# Designing a minibinder against ribosome-binding factor A

The target is ribosome-binding factor A from a Chloroflexota bacterium, a protein that helps the small ribosomal subunit mature. The site combines a largely nonpolar helical surface near the end of the chain with a stretch of strand and the helix beside it. The binder is a helical protein of 90 residues.

Target sequence, possibly a single domain: MSYRPQKIAAQLARELGQILAHEVSDPRLQQLIITRVTVSGDLKHARVLYGAPGSMADGQRLQATVSNAAGFLRHRVGQVMRIKLVPILDFRPDRGYWEGMDTVELLAQLESDAEPGDG

Starting binder: MEEEFKEIIREAREKGLYNAADAVEEFYNYTKDHLEEYEPNFRRFVRLTRIGIRRLPPEEANRRLQGMAEALLAVVKYNGYPAFVGIMSR

In silico complex, binder last:
């Protein structure tokens, strides 16, 4: 089967989500939300953008933790996906995730203000 | 739910919120086969989006709704519907 970076990236994102949720014992890593995976054209590198509950600062503090686990995560992905070349994983916080969540919160506040109906 | 999504997409376009409309449409197209399964969460997404279309200044609405829809699509794509449910249930 021929592989394209987009197909590898999509599968990698799904498998990372499963591994983080079920195979790591660190609860900080279990809370990560994968938001984007891109794989280089030569398939050697993958940038993994993530979000997390809480503030962007909370998510930024997790970068060292998840980076320390990157080798383990890469190894597990290789076993599960059965691919010959597993990209090196570069985890980075996704600012767009927190900006999106800030918008959800803003709109939810506006929804709550309208919901009481006293207007 | 399908008609409610189409209505907010059309409303956004009528107001010139093209980036927001395109992002919401992409979200709809990806998730449309699961709308019934998670109906309360999608209904809230539509309600929040409509509030943004109607109550935020147009430039802000266009930017913020685009970002929100793109973030939620990424959540669904890479982490599954339970993560989206968690966010929409807050």
């Amino acid at each position: 089967m021929s592989y394209r970076p987009q197909k590898i990236a999509a599968q990698l994102a799904r498998e990372l989500g499963q591994i983080l949720a079920h195979e790591v014992s660190d609860p900080r890593l279990q809370q990560l939300i994968i938001t984007r995976v891109t794989v280089s054209g030569d398939l050697k590198h993958a940038r993994v953008l993530y979000g997390a509950p809480g503030s962007m600062a909370d998510g930024q503090r997790l970068q060292a933790t998840v980076s320390n686990a990157a080798g383990f995560l890469r190894h597990r992905v290789g076993q599960v996906m059965r691919i010959k070349l597993v990209p090196i994983l570069d985890f980075r916080p996704d600012r767009g995730y927190w900006e999106g969540m800030d918008t959800v919160e803003l709109l939810a506040q506006l929804e709550s203000d309208a919901e009481p109906g006293d207007g | 739910m399908e008609e409610e999504f189409k209505e907010i997409i059309r409303e956004a376009r009528e107001k010139g919120l093209y980036n927001a409309a395109d992002a919401v449409e992409e979200f709809y197209n990806y998730t449309k086969d699961h709308l019934e399964e998670y109906e309360p969460n999608f209904r809230r997404f539509v309600r929040l989006t409509r509030i943004g279309i109607r109550r935020l200044p147009p430039e802000e609405a266009n930017r913020r709704l685009q970002g929100m829809a793109e973030a939620l699509l990424a959540v669904v794509k890479y982490n599954g519907y339970p993560a989206f449910v968690g966010i929409m249930s807050r």

Nothing here is measured: every structure and every effect on binding is a model's prediction. Each trial mutates the binder and compares it with the parent sequence, the best design up to that point.

## Helix 3 and the interface rim

The first trial is I51F+G86K. Binder I51, in helix 3, rests against target L110 and E111, while G86, in helix 5, has no steady contact. The pair outperforms the start in silico and becomes the parent sequence. F51 keeps target E111 and trades L110 for A114, and K86 stays clear of the target. The ring may cover this helical surface better, but lysine could also help by stabilizing a helix more than glycine does.

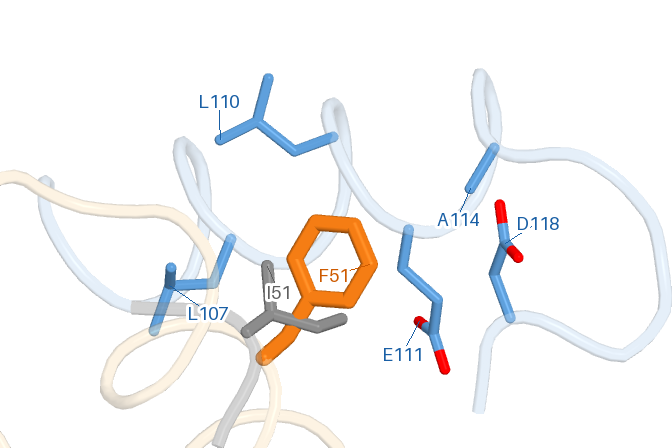
I51F near target L107, L110, E111, A114 and D118, with the old side chain gray, the new one orange and target residues blue. These views use one predicted model apiece and draw its polar contacts as dashes; some don't hold up in repeat predictions, and the text doesn't count them.

Trial 2 is A74E+R90E. Binder A74, in helix 4, touches target T35, and the terminal R90 has no lasting partner. The change is computed to be unfavorable and is dropped. E74 loses T35 and sits near target D94, while E90 makes no steady contact. Repulsion between the two carboxylates is a plausible cause, though neither mutation is tested alone.

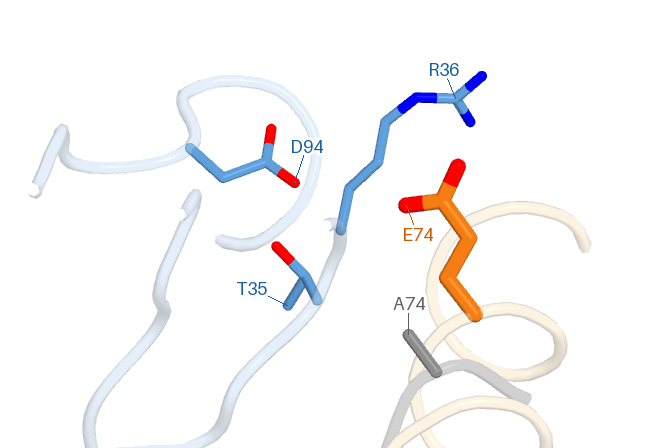
A74E with target T35, R36 and D94.

Trial 3, N41Y+R63K, alters positions in helices 3 and 4 that do not engage the target. It is predicted to be harmless but no improvement, so the parent sequence stays. Neither new side chain finds a partner, and binder L56 parts from target L107 at no evident cost.

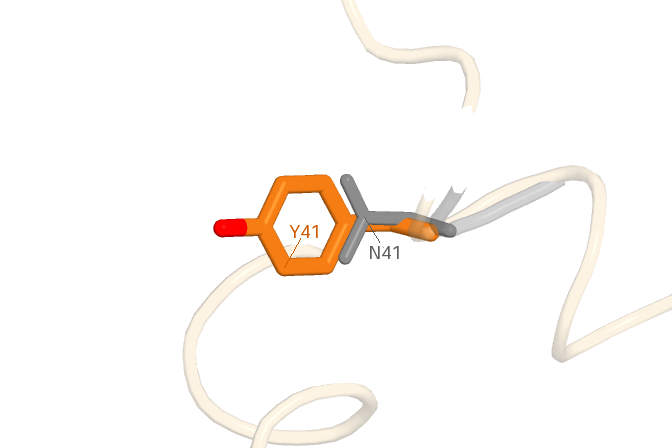
N41Y, with no target residue close enough to draw.

Trial 4 takes R63K alone, again replacing an arginine with no regular target contact. The design is about level with the parent sequence by the score and is not kept. Lysine preserves the charge and is likewise unengaged. Binder L56 again leaves target L107, suggesting that this contact is dispensable.

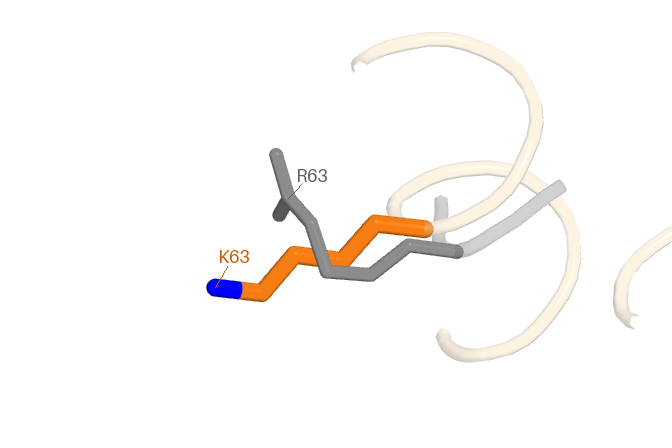
R63K, with no target residue in drawing range.

## Helix 4 and neighboring positions

Trial 5 is Y78Q. Binder Y78, in helix 4, lies against target A13, I34 and T35, bridging a helix and the strand. The mutant is far less likely to bind, by the model, and is discarded. Q78 shifts to target G17 and I33 and hydrogen-bonds to the backbone of L32 and I34, while binder L72 loses target M101. The new polar bonds apparently cannot replace the ring's broad nonpolar surface.

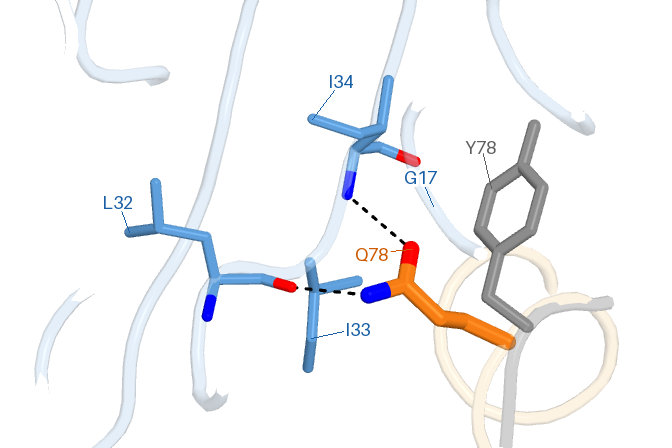
Y78Q with target G17, L32, I33 and I34, the old binder overlaid on the new pose.

Trial 6, R63K+Q66K, changes two helix 4 residues that have no steady hold on the target. The computed effect is neutral, and the parent sequence stands. Neither lysine gains a partner, so the added positive charge seems to have nothing to act on.

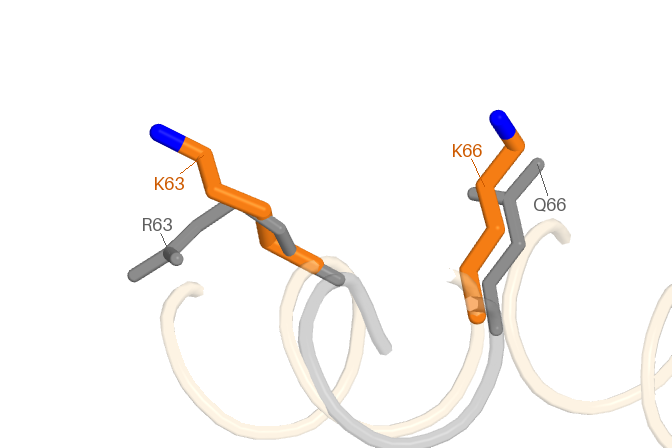
R63K+Q66K, with no target residue near enough to show.

Trial 7 is R50M+M68R. Binder R50, in helix 3, has no stable contact, whereas M68, in helix 4, nestles against target T103, V104 and L107. The pair is predicted to be very harmful and is rejected. M50 stays unengaged, R68 meets the same residues as the methionine, and binder V75 loses target Y97. The likeliest cost is a charge placed on a mostly nonpolar patch, although R50M may contribute.

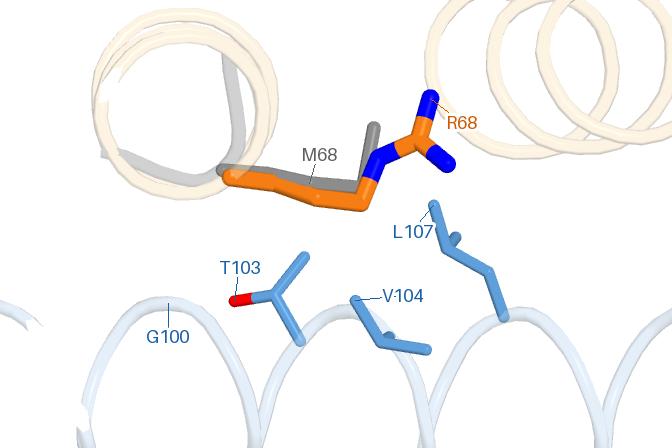
M68R with target G100, T103, V104 and L107.

Trial 8 is F51N+R64N. Binder F51 covers target E111 and A114, while R64, in helix 4, lies along target T103 and L106 and hydrogen-bonds to T103. This design underperforms in silico and is set aside. N51 only grazes E111, and N64 still touches T103 but loses both the hydrogen bond and L106. Both asparagines are probably too short, and their shares of the loss cannot be separated.

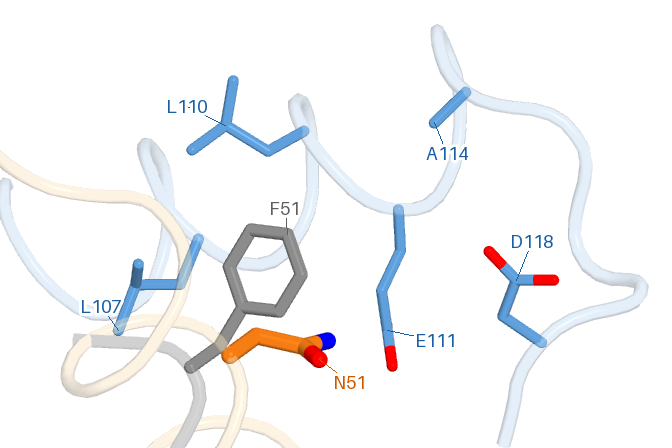
F51N with target L107, L110, E111, A114 and D118.

Trial 9, M68F+Y78F, replaces the methionine on target T103, V104 and L107 and the tyrosine on target A13, I34 and T35. The result is inferior by the score and is not carried forward. Each phenylalanine keeps its predecessor's partners, so these contacts do not explain the decline. Nearby, binder R64 fits less closely against target T103 and L72 leaves target M101. A rigid ring at 68 may disturb its neighbors, or the tyrosine hydroxyl may matter.

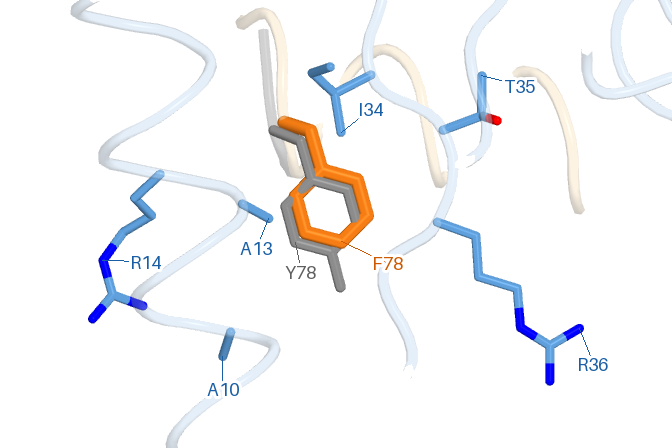
Y78F with target A10, A13, R14, I34, T35 and R36.

## The target's helical face and strand edge

Trial 10 is G52L, at a helix 3 glycine that just brushes target L107. The mutation is computed to be strongly unfavorable and is dropped. L52 contacts target T103 and L107, but binder R47, L48 and F51 all lose their close fit against target E111. The leucine probably acts as a wedge where the helices need to approach closely.

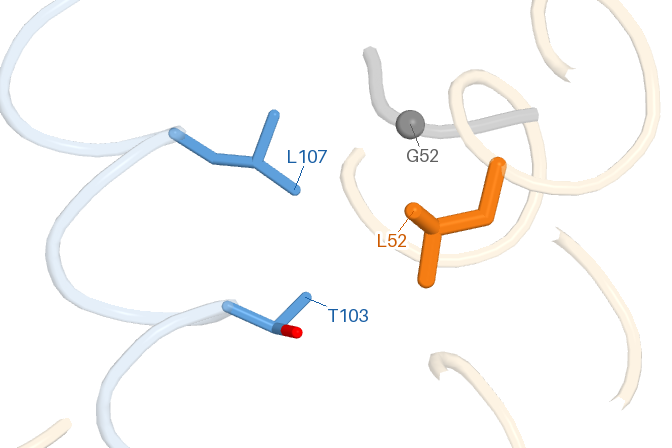
G52L with target T103 and L107.

Trial 11 is N79Y. Binder N79, in helix 4, touches target I33 and hydrogen-bonds to the backbone of I34. The mutant underperforms badly in silico and is not retained. Y79 spreads over target G17, L32, I33 and I34, but its hydrogen bond goes to the L32 backbone instead, and binder V75 loses target Y97. Asparagine's short amide seems matched to the strand edge in a way that extra surface cannot make up for.

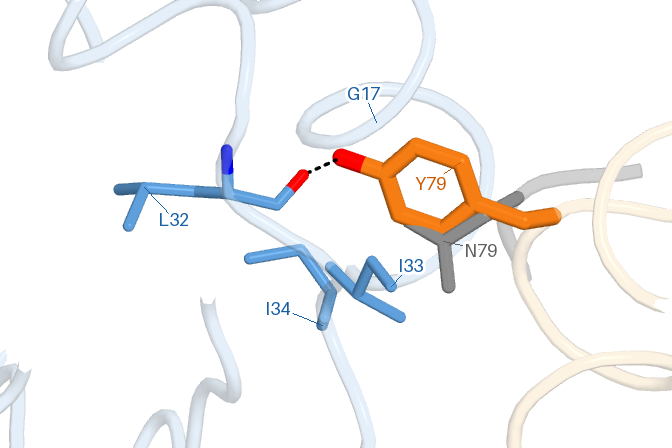
N79Y with target G17, L32, I33 and I34.

Trial 12, R90H, changes the binder's last residue, which has no persistent target contact. Binding is predicted to be essentially unchanged, and the parent sequence remains. Histidine is equally unattached, as might be expected at a chain end.

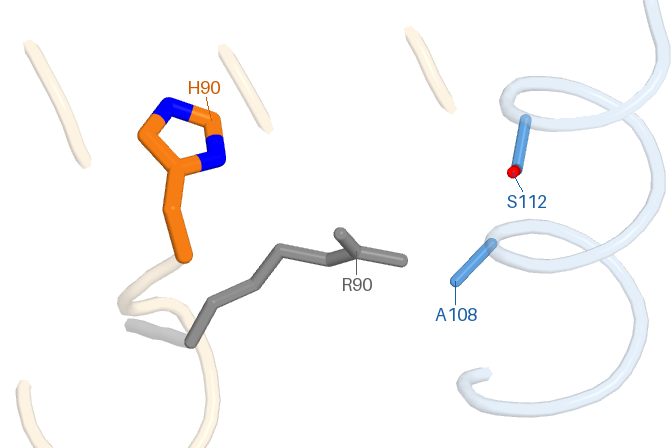
R90H with target A108 and S112.

Trial 13 is N79Q+M88V. Binder N79 bonds to the backbone of target I34, and M88, in helix 5, leans on target V104. The design is less likely to bind, by the model, and is discarded. Q79 keeps I33 but, like tyrosine, bonds to the L32 backbone, while V88 no longer reaches V104. One side chain may be too long and the other too short, and either could account for the result.

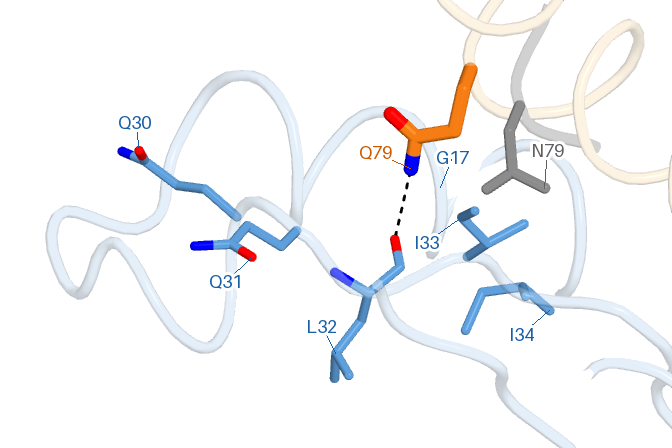
N79Q with target G17, Q30, Q31, L32, I33 and I34.

Trial 14 is A74P, at the alanine that touches target T35. The mutation is predicted to be helpful and joins I51F+G86K in the parent sequence. P74 keeps T35, binder Y78 gains target R14, and L56 leaves target L107. Proline often disrupts helices, but here its compact, uncharged ring may fix the backbone in a shape that seats Y78 better.

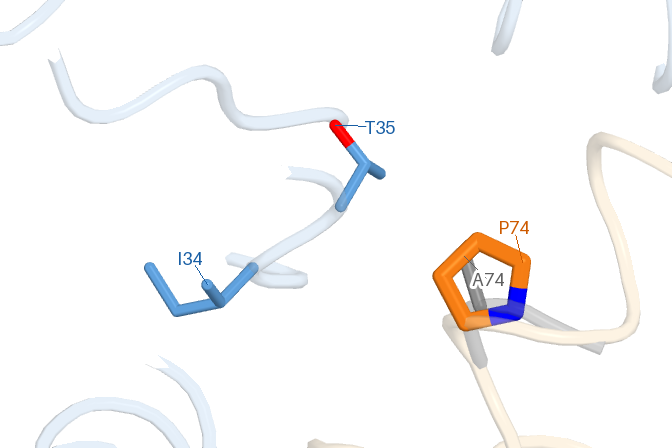
A74P with target I34 and T35.

## Side chains along helices 3 and 4

Trial 15 is L48M+E60A. Binder L48, in helix 3, sits against target L107 and E111, while E60, in helix 4, makes only glancing contact with target L106. The pair performs about as well as the parent sequence in silico and is not adopted. M48 keeps L107 and exchanges E111 for A108, and A60 is out of contact. Methionine appears long and nonpolar enough to stand in for leucine.

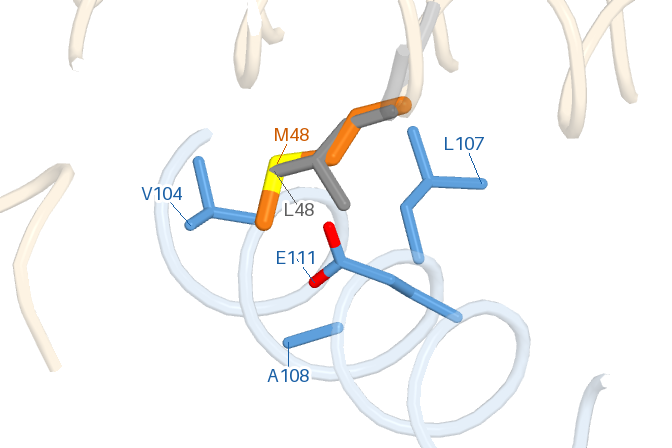
L48M with target V104, L107, A108 and E111.

Trial 16 is R44H+A71M. Binder R44, in helix 3, forms a salt bridge with target E111, and A71, in helix 4, skims target G96, Y97, G100 and M101. The combination is computed to be neutral, leaving the parent sequence in place. H44 hydrogen-bonds to E111, and M71 settles against Y97, G100 and M101 as binder L72 loses M101. Gains and losses may cancel, or both changes may matter little.

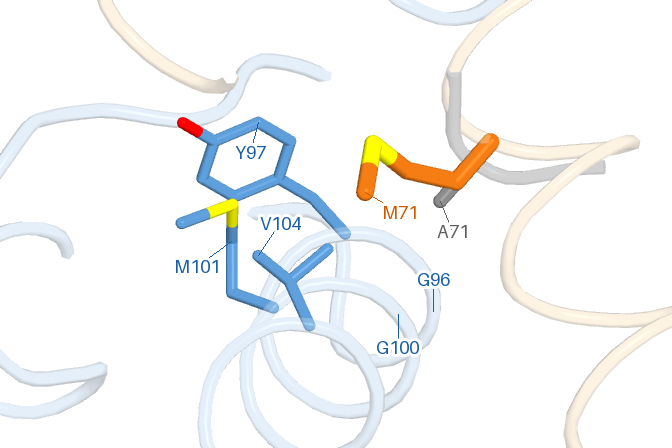
A71M with target G96, Y97, G100, M101 and V104.

Trial 17 applies Y78Q to the parent sequence carrying P74, where the tyrosine touches target A13, R14, I34 and T35. The mutant is inferior by the score and is dropped. Q78 again moves to target G17 and I33 and bonds to the L32 and I34 backbone, while binder N79 loses its own bond to I34. Glutamine seems to compete with its neighbor while leaving the ring's patch uncovered.

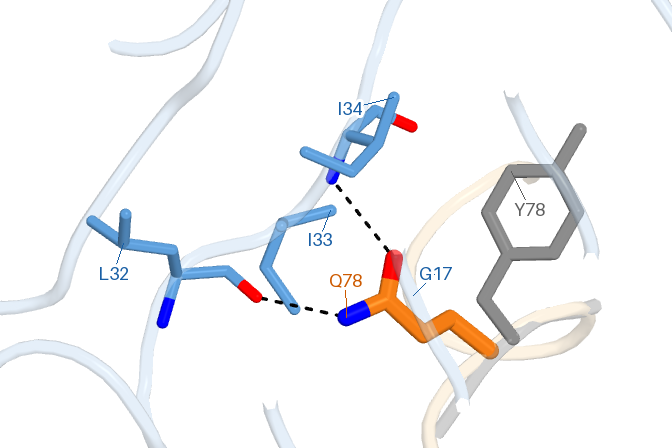
Y78Q with target G17, L32, I33 and I34, the old binder superimposed on the new pose.

Trial 18 is L48V+R54L, both in helix 3. Binder L48 contacts target L107 and E111, whereas R54 has no steady partner. The pair is predicted to be harmful and is not kept. V48 holds only L107, L54 makes no lasting contact, and binder M68 loses target L107. Valine is shorter and less suited to a helix than leucine or methionine, which may explain the decline, though R54L is not ruled out.

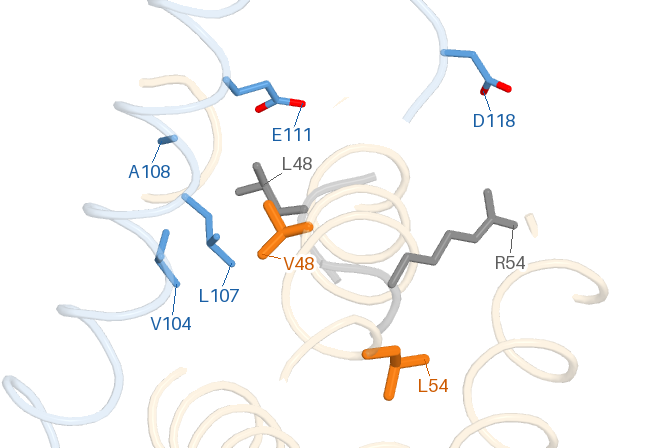
L48V+R54L with target V104, L107, A108, E111 and D118.

## The interface as a whole

The best design carries I51F+A74P+G86K. It is far more likely to bind than the start, by the model, and its interface is predicted with confidence.

Final binder: MEEEFKEIIREAREKGLYNAADAVEEFYNYTKDHLEEYEPNFRRFVRLTRFGIRRLPPEEANRRLQGMAEALLPVVKYNGYPAFVKIMSR

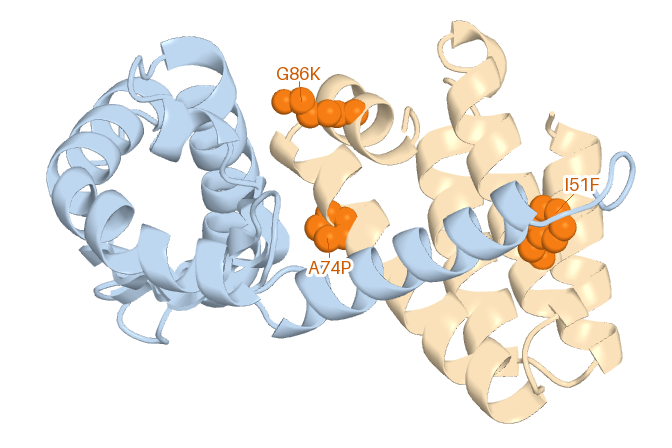
The final complex, with the target pale blue, the binder pale orange and side chains that differ from the start as orange spheres.

On the target's helical face, the predictions favor nonpolar side chains of the right reach: leucine or methionine at binder position 48, phenylalanine at 51, and methionine at 68 and 88, together covering target V104, L107 and A114 and the flank of E111. Most of these preferences come from paired mutations and are tentative. Binder L72 and I87 cover target M101, and G52 leaves room for close approach. Arginines supply the polar contacts, with binder R44 and R47 pairing with target E111, R55 with D118, and R64 hydrogen-bonding to T103.

At the strand, the predictions favor proline at binder position 74 against target T35, tyrosine at 78 across target A13, R14, I34 and T35, and asparagine at 79 for the backbone bond to target I34. Conservative changes at 63, 66 and 90 make little computed difference.

The predictions argue most directly against bulk at binder positions 52 and 79 and against glutamine in place of the ring at 78. With less certainty, they also disfavor a charge or rigid ring at 68, an acid at 74, and shorter side chains at 48, 51, 64 and 88.